The target is an archease domain-containing protein from Actinomycetes.

Target sequence: MMTAADPTSGRDRAERGHRALPHTADLRIEAWAPTREGCLAEAVAATVEAFADPAGARPSREHLVELGGAGAEDRLVALLDEVVYRLDSAGEVPVATEVTWLPEGLRVRLAMADAASLAVTGAVPKAVTWHRLEFGGGPSGWRCAVTLDV

Starting nanobody, numbered sequentially along the chain: QVQLVESGGGSVQAGGSLRLSCAASGSTISKYFMAWFRQAPGKGREGVAVIFSSGFLFDAVKGRFTISQDNAKNTLYLQMNSLKPEDTAMYYCAASNATSLDLGDLDPDDFDYWGQGTQVTVSS

Modelled complex:
Amino acid sequence: MMTAADPTSGRDRAERGHRALPHTADLRIEAWAPTREGCLAEAVAATVEAFADPAGARPSREHLVELGGAGAEDRLVALLDEVVYRLDSAGEVPVATEVTWLPEGLRVRLAMADAASLAVTGAVPKAVTWHRLEFGGGPSGWRCAVTLDV
Amino acid sequence: QVQLVESGGGSVQAGGSLRLSCAASGSTISKYFMAWFRQAPGKGREGVAVIFSSGFLFDAVKGRFTISQDNAKNTLYLQMNSLKPEDTAMYYCAASNATSLDLGDLDPDDFDYWGQGTQVTVSS
Repeated sequence: MMTAADPTSGRDRAERGHRALPHTADLRIEAWAPTREGCLAEAVAATVEAFADPAGARPSREHLVELGGAGAEDRLVALLDEVVYRLDSAGEVPVATEVTWLPEGLRVRLAMADAASLAVTGAVPKAVTWHRLEFGGGPSGWRCAVTLDV
Repeated sequence: QVQLVESGGGSVQAGGSLRLSCAASGSTISKYFMAWFRQAPGKGREGVAVIFSSGFLFDAVKGRFTISQDNAKNTLYLQMNSLKPEDTAMYYCAASNATSLDLGDLDPDDFDYWGQGTQVTVSS
């Protein structure tokens, strides 16, 4: 590598410089159920359980949310984005989830507990990613796999 | 836009059971927070139970009442067991347009649609 010249001629050569180093932390969850609505509810549970223990938690608030999405994968992402959003914005997580599949999207009931009241068991998710996203049904039921940025 | 009609009230001896029904029309109950309230003579309306993913019961009736709904029949239920004279009241079905509900603070003013009520009378 040249140490004095062209920054692009085989490597960096600048007298001064900086760069960001790539660093990714992610977690992959899997969920399954006999129905697509059940699989979505299990995906919510898996997202919470990735970082916290909800056992014995009692909800203090419930949200009734309508989410859009043209297809199954869009709806899965929209749902988990909602979970991450409420964790980030209000410090709350769903400890029970009910999903209704509508022609235009989802209707979701999220029964929420204060995240600070739960034992932390892992890294808190920051974002839902489309990387290697899977959501589909077959003879043995429905399954999804989701990569979370933590 | 949703219309609510309660039924199943009546007179019963202490220790008895009743099942209240709330038939809904004009809209589907799955779009609302659905609840039961009651009002004893000379008292304000108080929350009895609210339905969401697992049902929530208030302290006065915990362990004795169960709330449930049947979305296919568009009907909300209140199963009342081990009835006591202090359960004597007019029972109301209510629905809320709200998108969020605090479970520890069930305020009648948060509910937009009400039935006309069904009387429950529990004698000693």

Nothing here is measured experimentally: both the structures and the effects on binding are computational predictions.

## Round 1: threonine 99 to valine

The binder's Thr99, in CDR3, makes a backbone-to-backbone hydrogen bond with target Leu64. The valine variant is predicted to bind more weakly than the starting design, which remains the baseline.

That bond survives, and binder Phe52 gains contacts, but binder Asp102 loses its salt bridge to target Arg61. The cost may therefore be indirect.

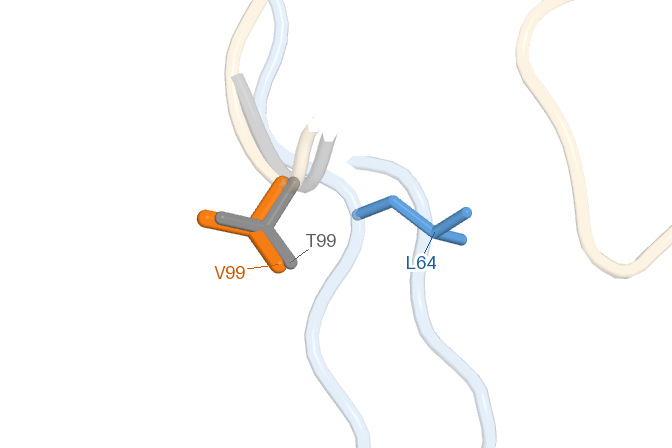
Threonine 99 to valine beside target Leu64, with the old side chain gray, the new one orange and the target blue. Only one of the repeated predictions is pictured each time, with dashes for its possible hydrogen bonds; the text goes by what most predictions agree on, which may be fewer bonds.

## Round 2: serine 53 to isoleucine

In the binder's CDR2, Ser53 has a backbone hydrogen bond to target Glu62. With isoleucine here, engagement is expected to be enhanced, and this becomes the baseline.

Ile53 keeps the bond and nestles against target Ala96, Thr97, Arg109, Leu110 and Ala111. It probably buries greasy surface that serine is too small to cover.

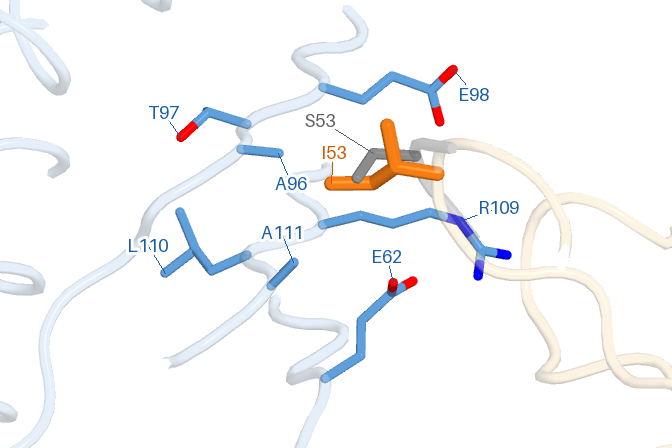
Serine 53 to isoleucine among target Glu62, Ala96 to Glu98 and Arg109 to Ala111.

## Round 3: phenylalanine 33 to leucine

The binder's Phe33, in CDR1, lies across target Glu62, His63 and Leu64. Leucine here is predicted to weaken binding sharply and is dropped.

Leu33 misses His63. Despite some new packing elsewhere, backbone hydrogen bonds from binder Ser30 to target Arg109 and binder Ile53 to target Glu62 disappear. The broad ring may help seat both loops.

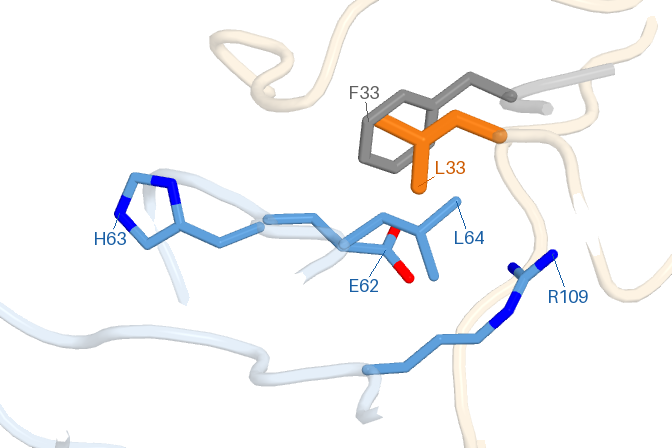
Phenylalanine 33 to leucine with target Glu62, His63, Leu64 and Arg109.

## Round 4: serine 100 to asparagine

The binder's Ser100 hydrogen-bonds to target His63. Asparagine yields a binder expected to grip far less firmly, so serine stays.

Asn100 still touches His63, but its hydrogen bond moves to target Arg61. The short hydroxyl side chain seems better placed to pair with the histidine.

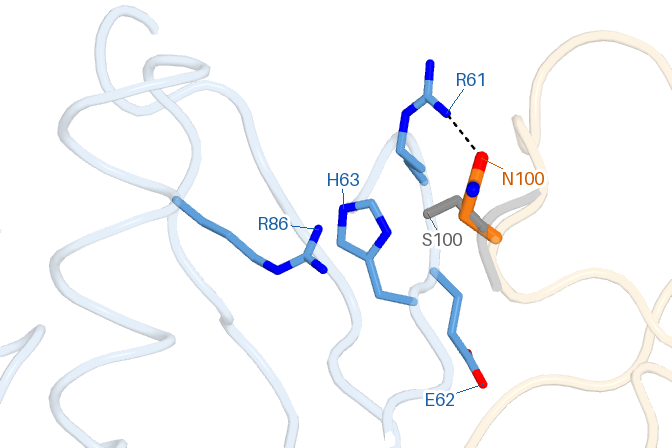
Serine 100 to asparagine near target Arg61, Glu62, His63 and Arg86.

## Round 5: phenylalanine 52 to tyrosine

In the baseline, binder Phe52 rests against target Glu62. The tyrosine variant is predicted to bind less strongly and is set aside.

Tyr52 touches target Pro59 and Ala111 as well, so the contacts do not explain the decline. One possibility is that its hydroxyl is partly buried without a partner.

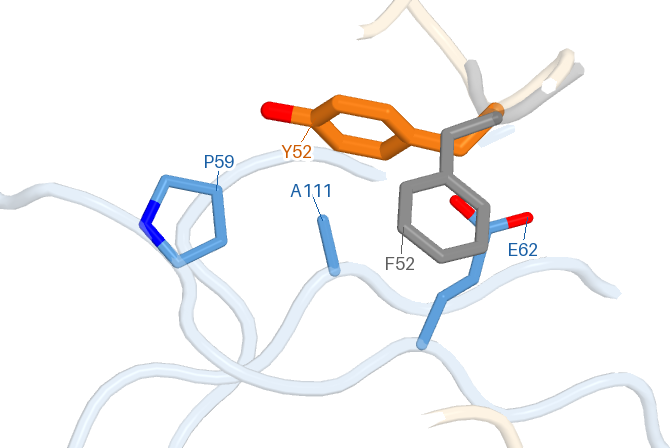
Phenylalanine 52 to tyrosine with target Pro59, Glu62 and Ala111.

## Round 6: leucine 103 to isoleucine

The binder's Leu103 leans on target Pro59 and Ser60, and its backbone bonds to that of Ser60. The isoleucine variant is expected to bind more strongly, making it the new baseline.

Ile103 keeps these contacts and adds target Arg61, while binder Ile53 now presses on target Glu62. Branching close to the backbone favors an extended chain, which may suit pairing with this target strand.

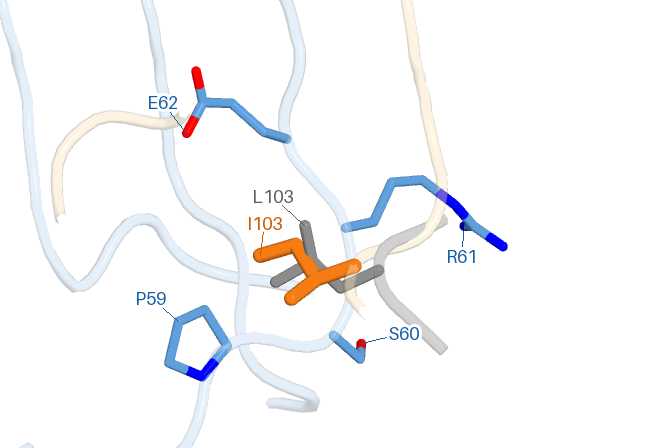
Leucine 103 to isoleucine along target Pro59 to Glu62.

## Round 7: tyrosine 32 to tryptophan

The binder's Tyr32 makes a backbone hydrogen bond to target Arg109. If the binder takes on tryptophan, its predicted engagement is badly impaired, so tyrosine stays.

The bond persists, and binder Gly104 gains one to target Ser60. However, binder Ser30 loses its bond to target Arg107, and binder Ile53 lets go of target Glu62. The larger ring may displace its neighbors.

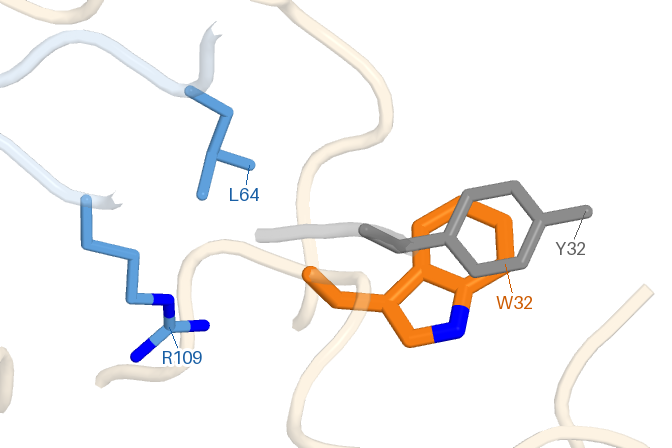
Tyrosine 32 to tryptophan with target Leu64 and Arg109.

## Round 8: lysine 31 to valine

The binder's Lys31 lies against target Arg107. Valine here is predicted to weaken binding greatly and is not kept.

Val31 only grazes the target, and binder Ile53 loses its packing against target Glu62. Although lysine and arginine are both positive, lysine's long hydrocarbon stem probably offers contact that valine cannot match.

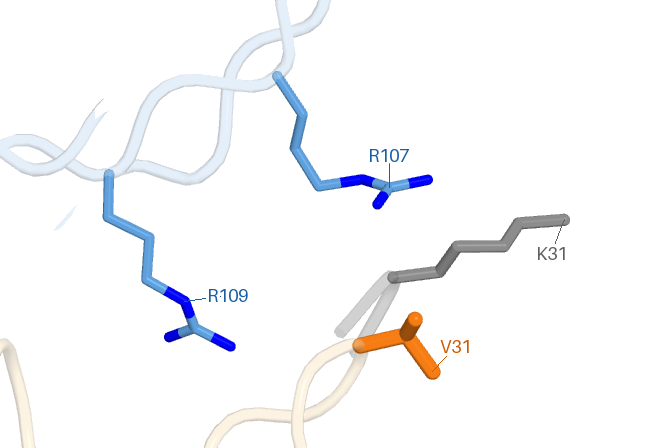
Lysine 31 to valine near target Arg107 and Arg109.

## Round 9: isoleucine 51 to methionine

The binder's Ile51 has only glancing contact with target Glu62 and Arg109. Methionine yields a binder expected to grip more firmly, and it joins the baseline.

Met51 merely brushes Arg109, so direct contacts do not explain the gain. Its flexible side chain might help CDR2 settle within the nanobody.

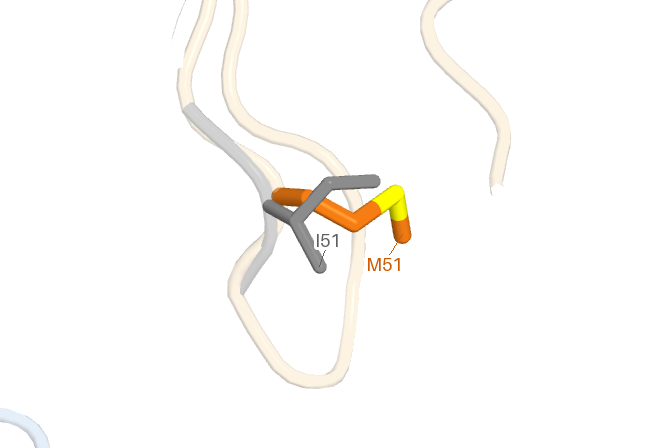
Isoleucine 51 to methionine, with no target residue close enough to draw.

## Round 10: threonine 99 to leucine

Binder Thr99 still pairs with the backbone of target Leu64. The leucine variant is predicted to bind about as strongly, and the baseline is unchanged.

Leu99 makes the same bond, so threonine's hydroxyl appears dispensable. That bond alone cannot explain why valine fares worse.

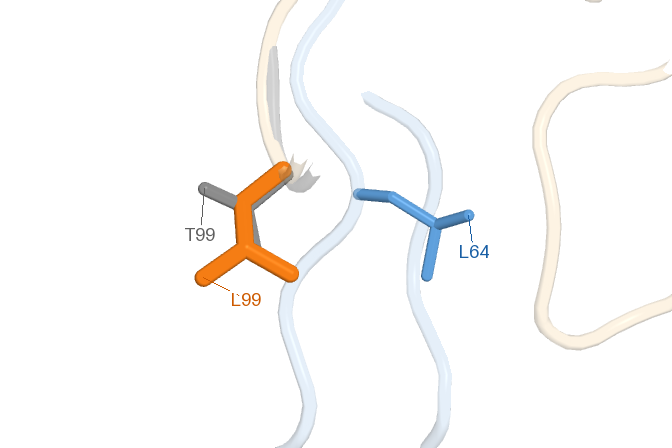
Threonine 99 to leucine beside target Leu64.

## Round 11: leucine 101 to aspartate

The binder's Leu101 shares a backbone hydrogen bond with target Glu62. The aspartate variant is expected to bind far more weakly and is discarded.

Its position on the target cannot be modelled reliably, so there are no new contacts to read. A negative charge near Glu62, or the loss of a hydrophobic loop support, could be responsible.

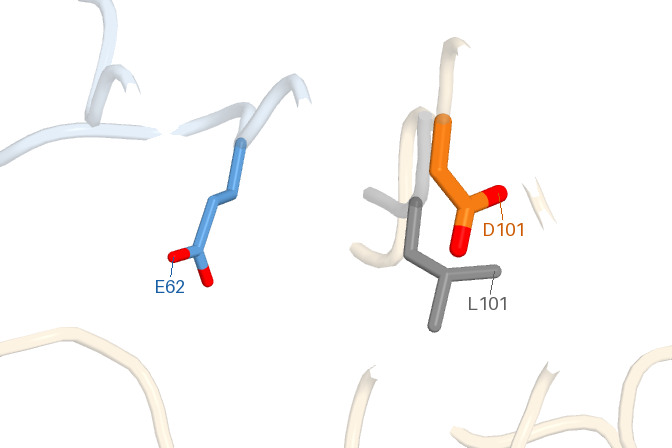
Leucine 101 to aspartate with target Glu62.

## Round 12: serine 30 to threonine

The binder's Ser30 hydrogen-bonds to target Arg107 and has a backbone bond to target Arg109. With threonine, engagement is expected to be preserved, and the baseline keeps serine.

Thr30 makes both bonds, suggesting that an extra methyl group is tolerated while the hydroxyl remains.

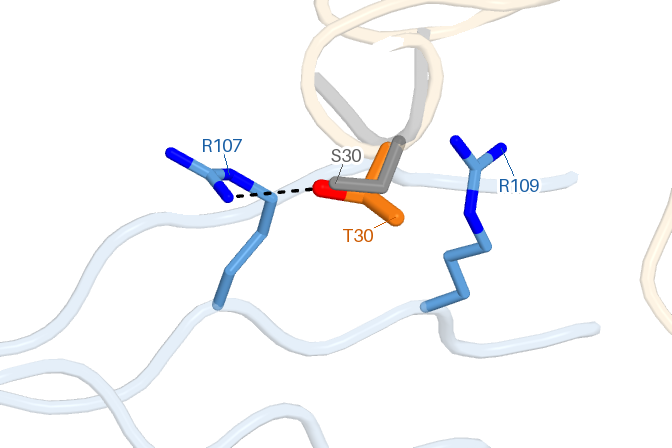
Serine 30 to threonine with target Arg107 and Arg109.

## Round 13: phenylalanine 52 to leucine

Binder Phe52 still sits against target Glu62. Leucine here is predicted to leave binding about as it is, so the baseline stands.

Leu52 makes the same contact. Together with the tyrosine result, this suggests that nonpolar character matters more than an aromatic ring.

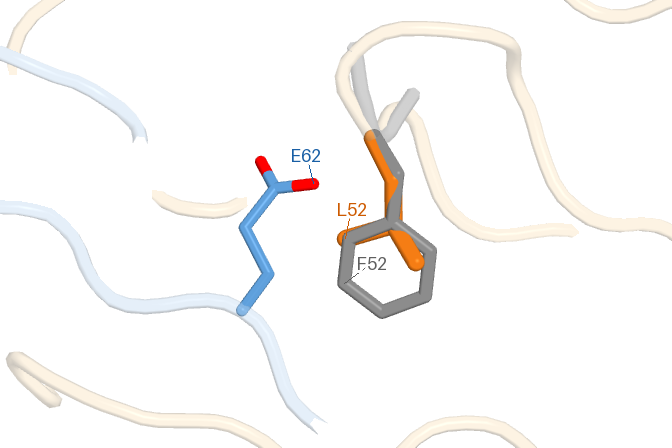
Phenylalanine 52 to leucine beside target Glu62.

## Round 14: serine 30 to isoleucine

Binder Ser30 links to both Arg107 and Arg109 of the target. Isoleucine yields a binder expected to grip less firmly, and it is dropped.

Ile30 loses both hydrogen bonds and only skims the surface. Since threonine is also branched and is tolerated, the missing hydroxyl or the added bulk is the likelier cause.

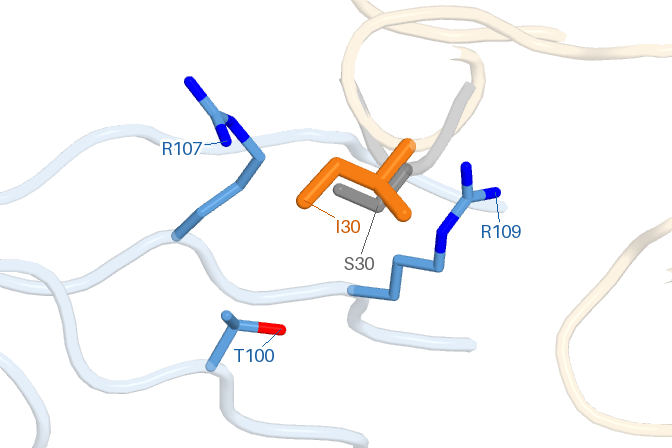
Serine 30 to isoleucine near target Thr100, Arg107 and Arg109.

## Round 15: lysine 31 to aspartate

Binder Lys31 remains nestled against target Arg107. The aspartate variant is predicted to bind less strongly, so lysine stays.

Asp31 forms a salt bridge with Arg107 but also sits near the target's negative Glu66. That repulsion, along with the loss of lysine's long stem, may outweigh the new attraction.

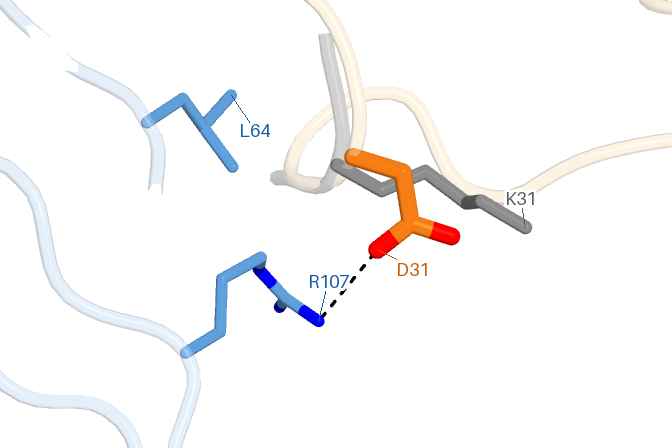
Lysine 31 to aspartate with target Leu64 and Arg107.

## Round 16: phenylalanine 33 to leucine

This substitution returns on the updated baseline, where binder Phe33 still spans target Glu62, His63 and Leu64. The variant is expected to bind far more weakly and is again set aside.

This time Leu33 loses its packing against all three and just grazes target Arg109. Two backgrounds now point to the value of the flat ring.

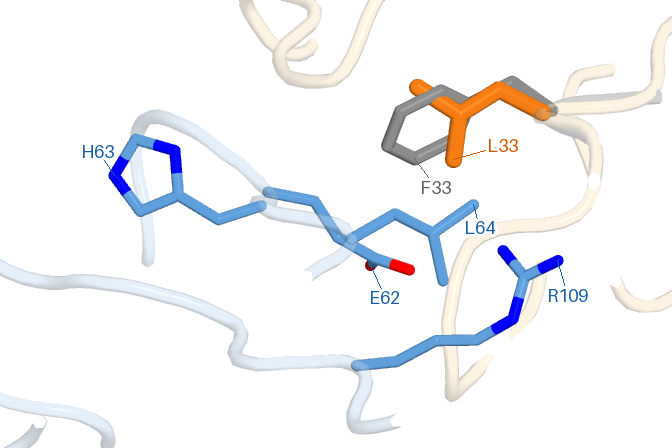
Phenylalanine 33 to leucine with target Glu62, His63, Leu64 and Arg109.

## Round 17: isoleucine 29 to proline

The binder's Ile29 makes only faint contact with target Arg109. If the binder takes on proline, its predicted engagement is preserved, and the baseline is unchanged.

Pro29 is equally peripheral, and the loop apparently accommodates its rigid backbone.

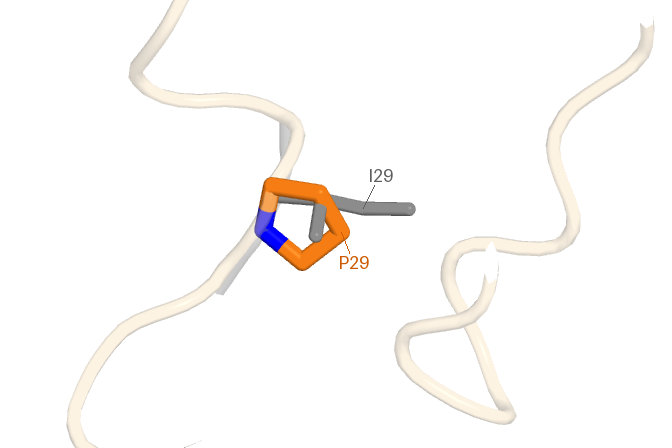
Isoleucine 29 to proline, with no target residue close enough to draw.

## Round 18: isoleucine 53 to leucine

Binder Ile53 now nestles among target Glu62, Ala96, Thr97, Glu98, Arg109 and Leu110, with a backbone bond to Glu62. Leucine here is predicted to weaken binding, so isoleucine stays.

Leu53 keeps the bond but no longer packs against Glu62 or Leu110. The two side chains are isomers, so shape is the likely difference.

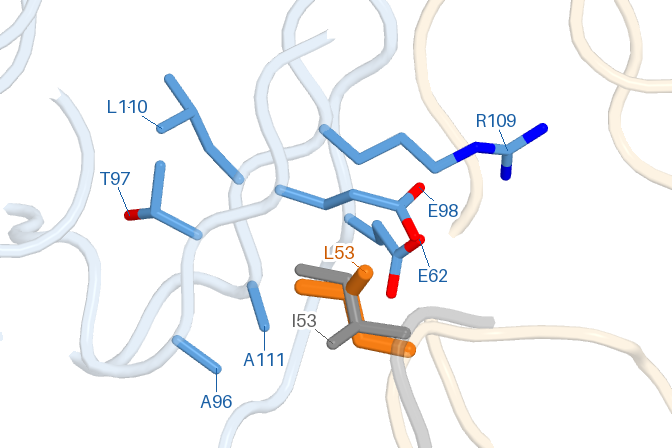
Isoleucine 53 to leucine among target Glu62, Ala96 to Glu98 and Arg109 to Ala111.

## What this target wants

The best design combines serine 53 to isoleucine, leucine 103 to isoleucine and isoleucine 51 to methionine. It is predicted to bind far more strongly than the starting nanobody, with a confidently modelled interface.

Final sequence: QVQLVESGGGSVQAGGSLRLSCAASGSTISKYFMAWFRQAPGKGREGVAVMFISGFLFDAVKGRFTISQDNAKNTLYLQMNSLKPEDTAMYYCAASNATSLDIGDLDPDDFDYWGQGTQVTVSS

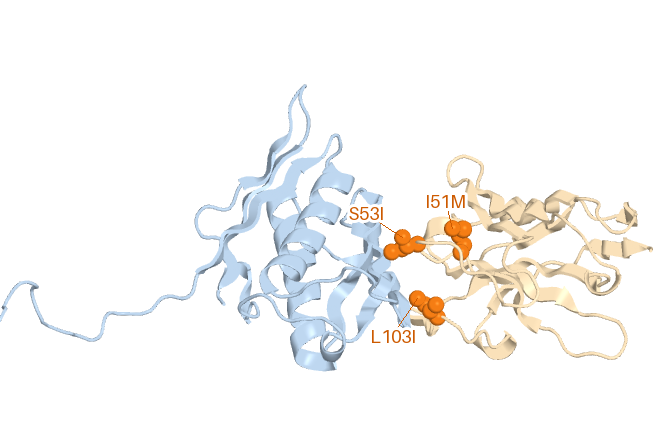
The final complex, with the target pale blue, the binder pale orange and the substituted side chains as orange spheres.

The predictions favor a CDR3 that pairs with a target strand, joining the backbones of binder residues 99, 101 and 103 to target Leu64, Glu62 and Ser60. Along it, binder Ser100 bonds to target His63, binder Asp102 forms a salt bridge with target Arg61, and isoleucine suits position 103.

In CDR2, they favor isoleucine at 53 against the target patch around Ala96 and Leu110, phenylalanine or leucine at 52, and methionine at 51. In CDR1, they favor a small hydroxyl side chain at 30 and lysine at 31, both facing target Arg107, followed by tyrosine at 32 and phenylalanine at 33.

The largest predicted losses come from shortening the binder's side chains to valine at 31 or leucine at 33, enlarging them to tryptophan at 32 or asparagine at 100, and placing aspartate at 101.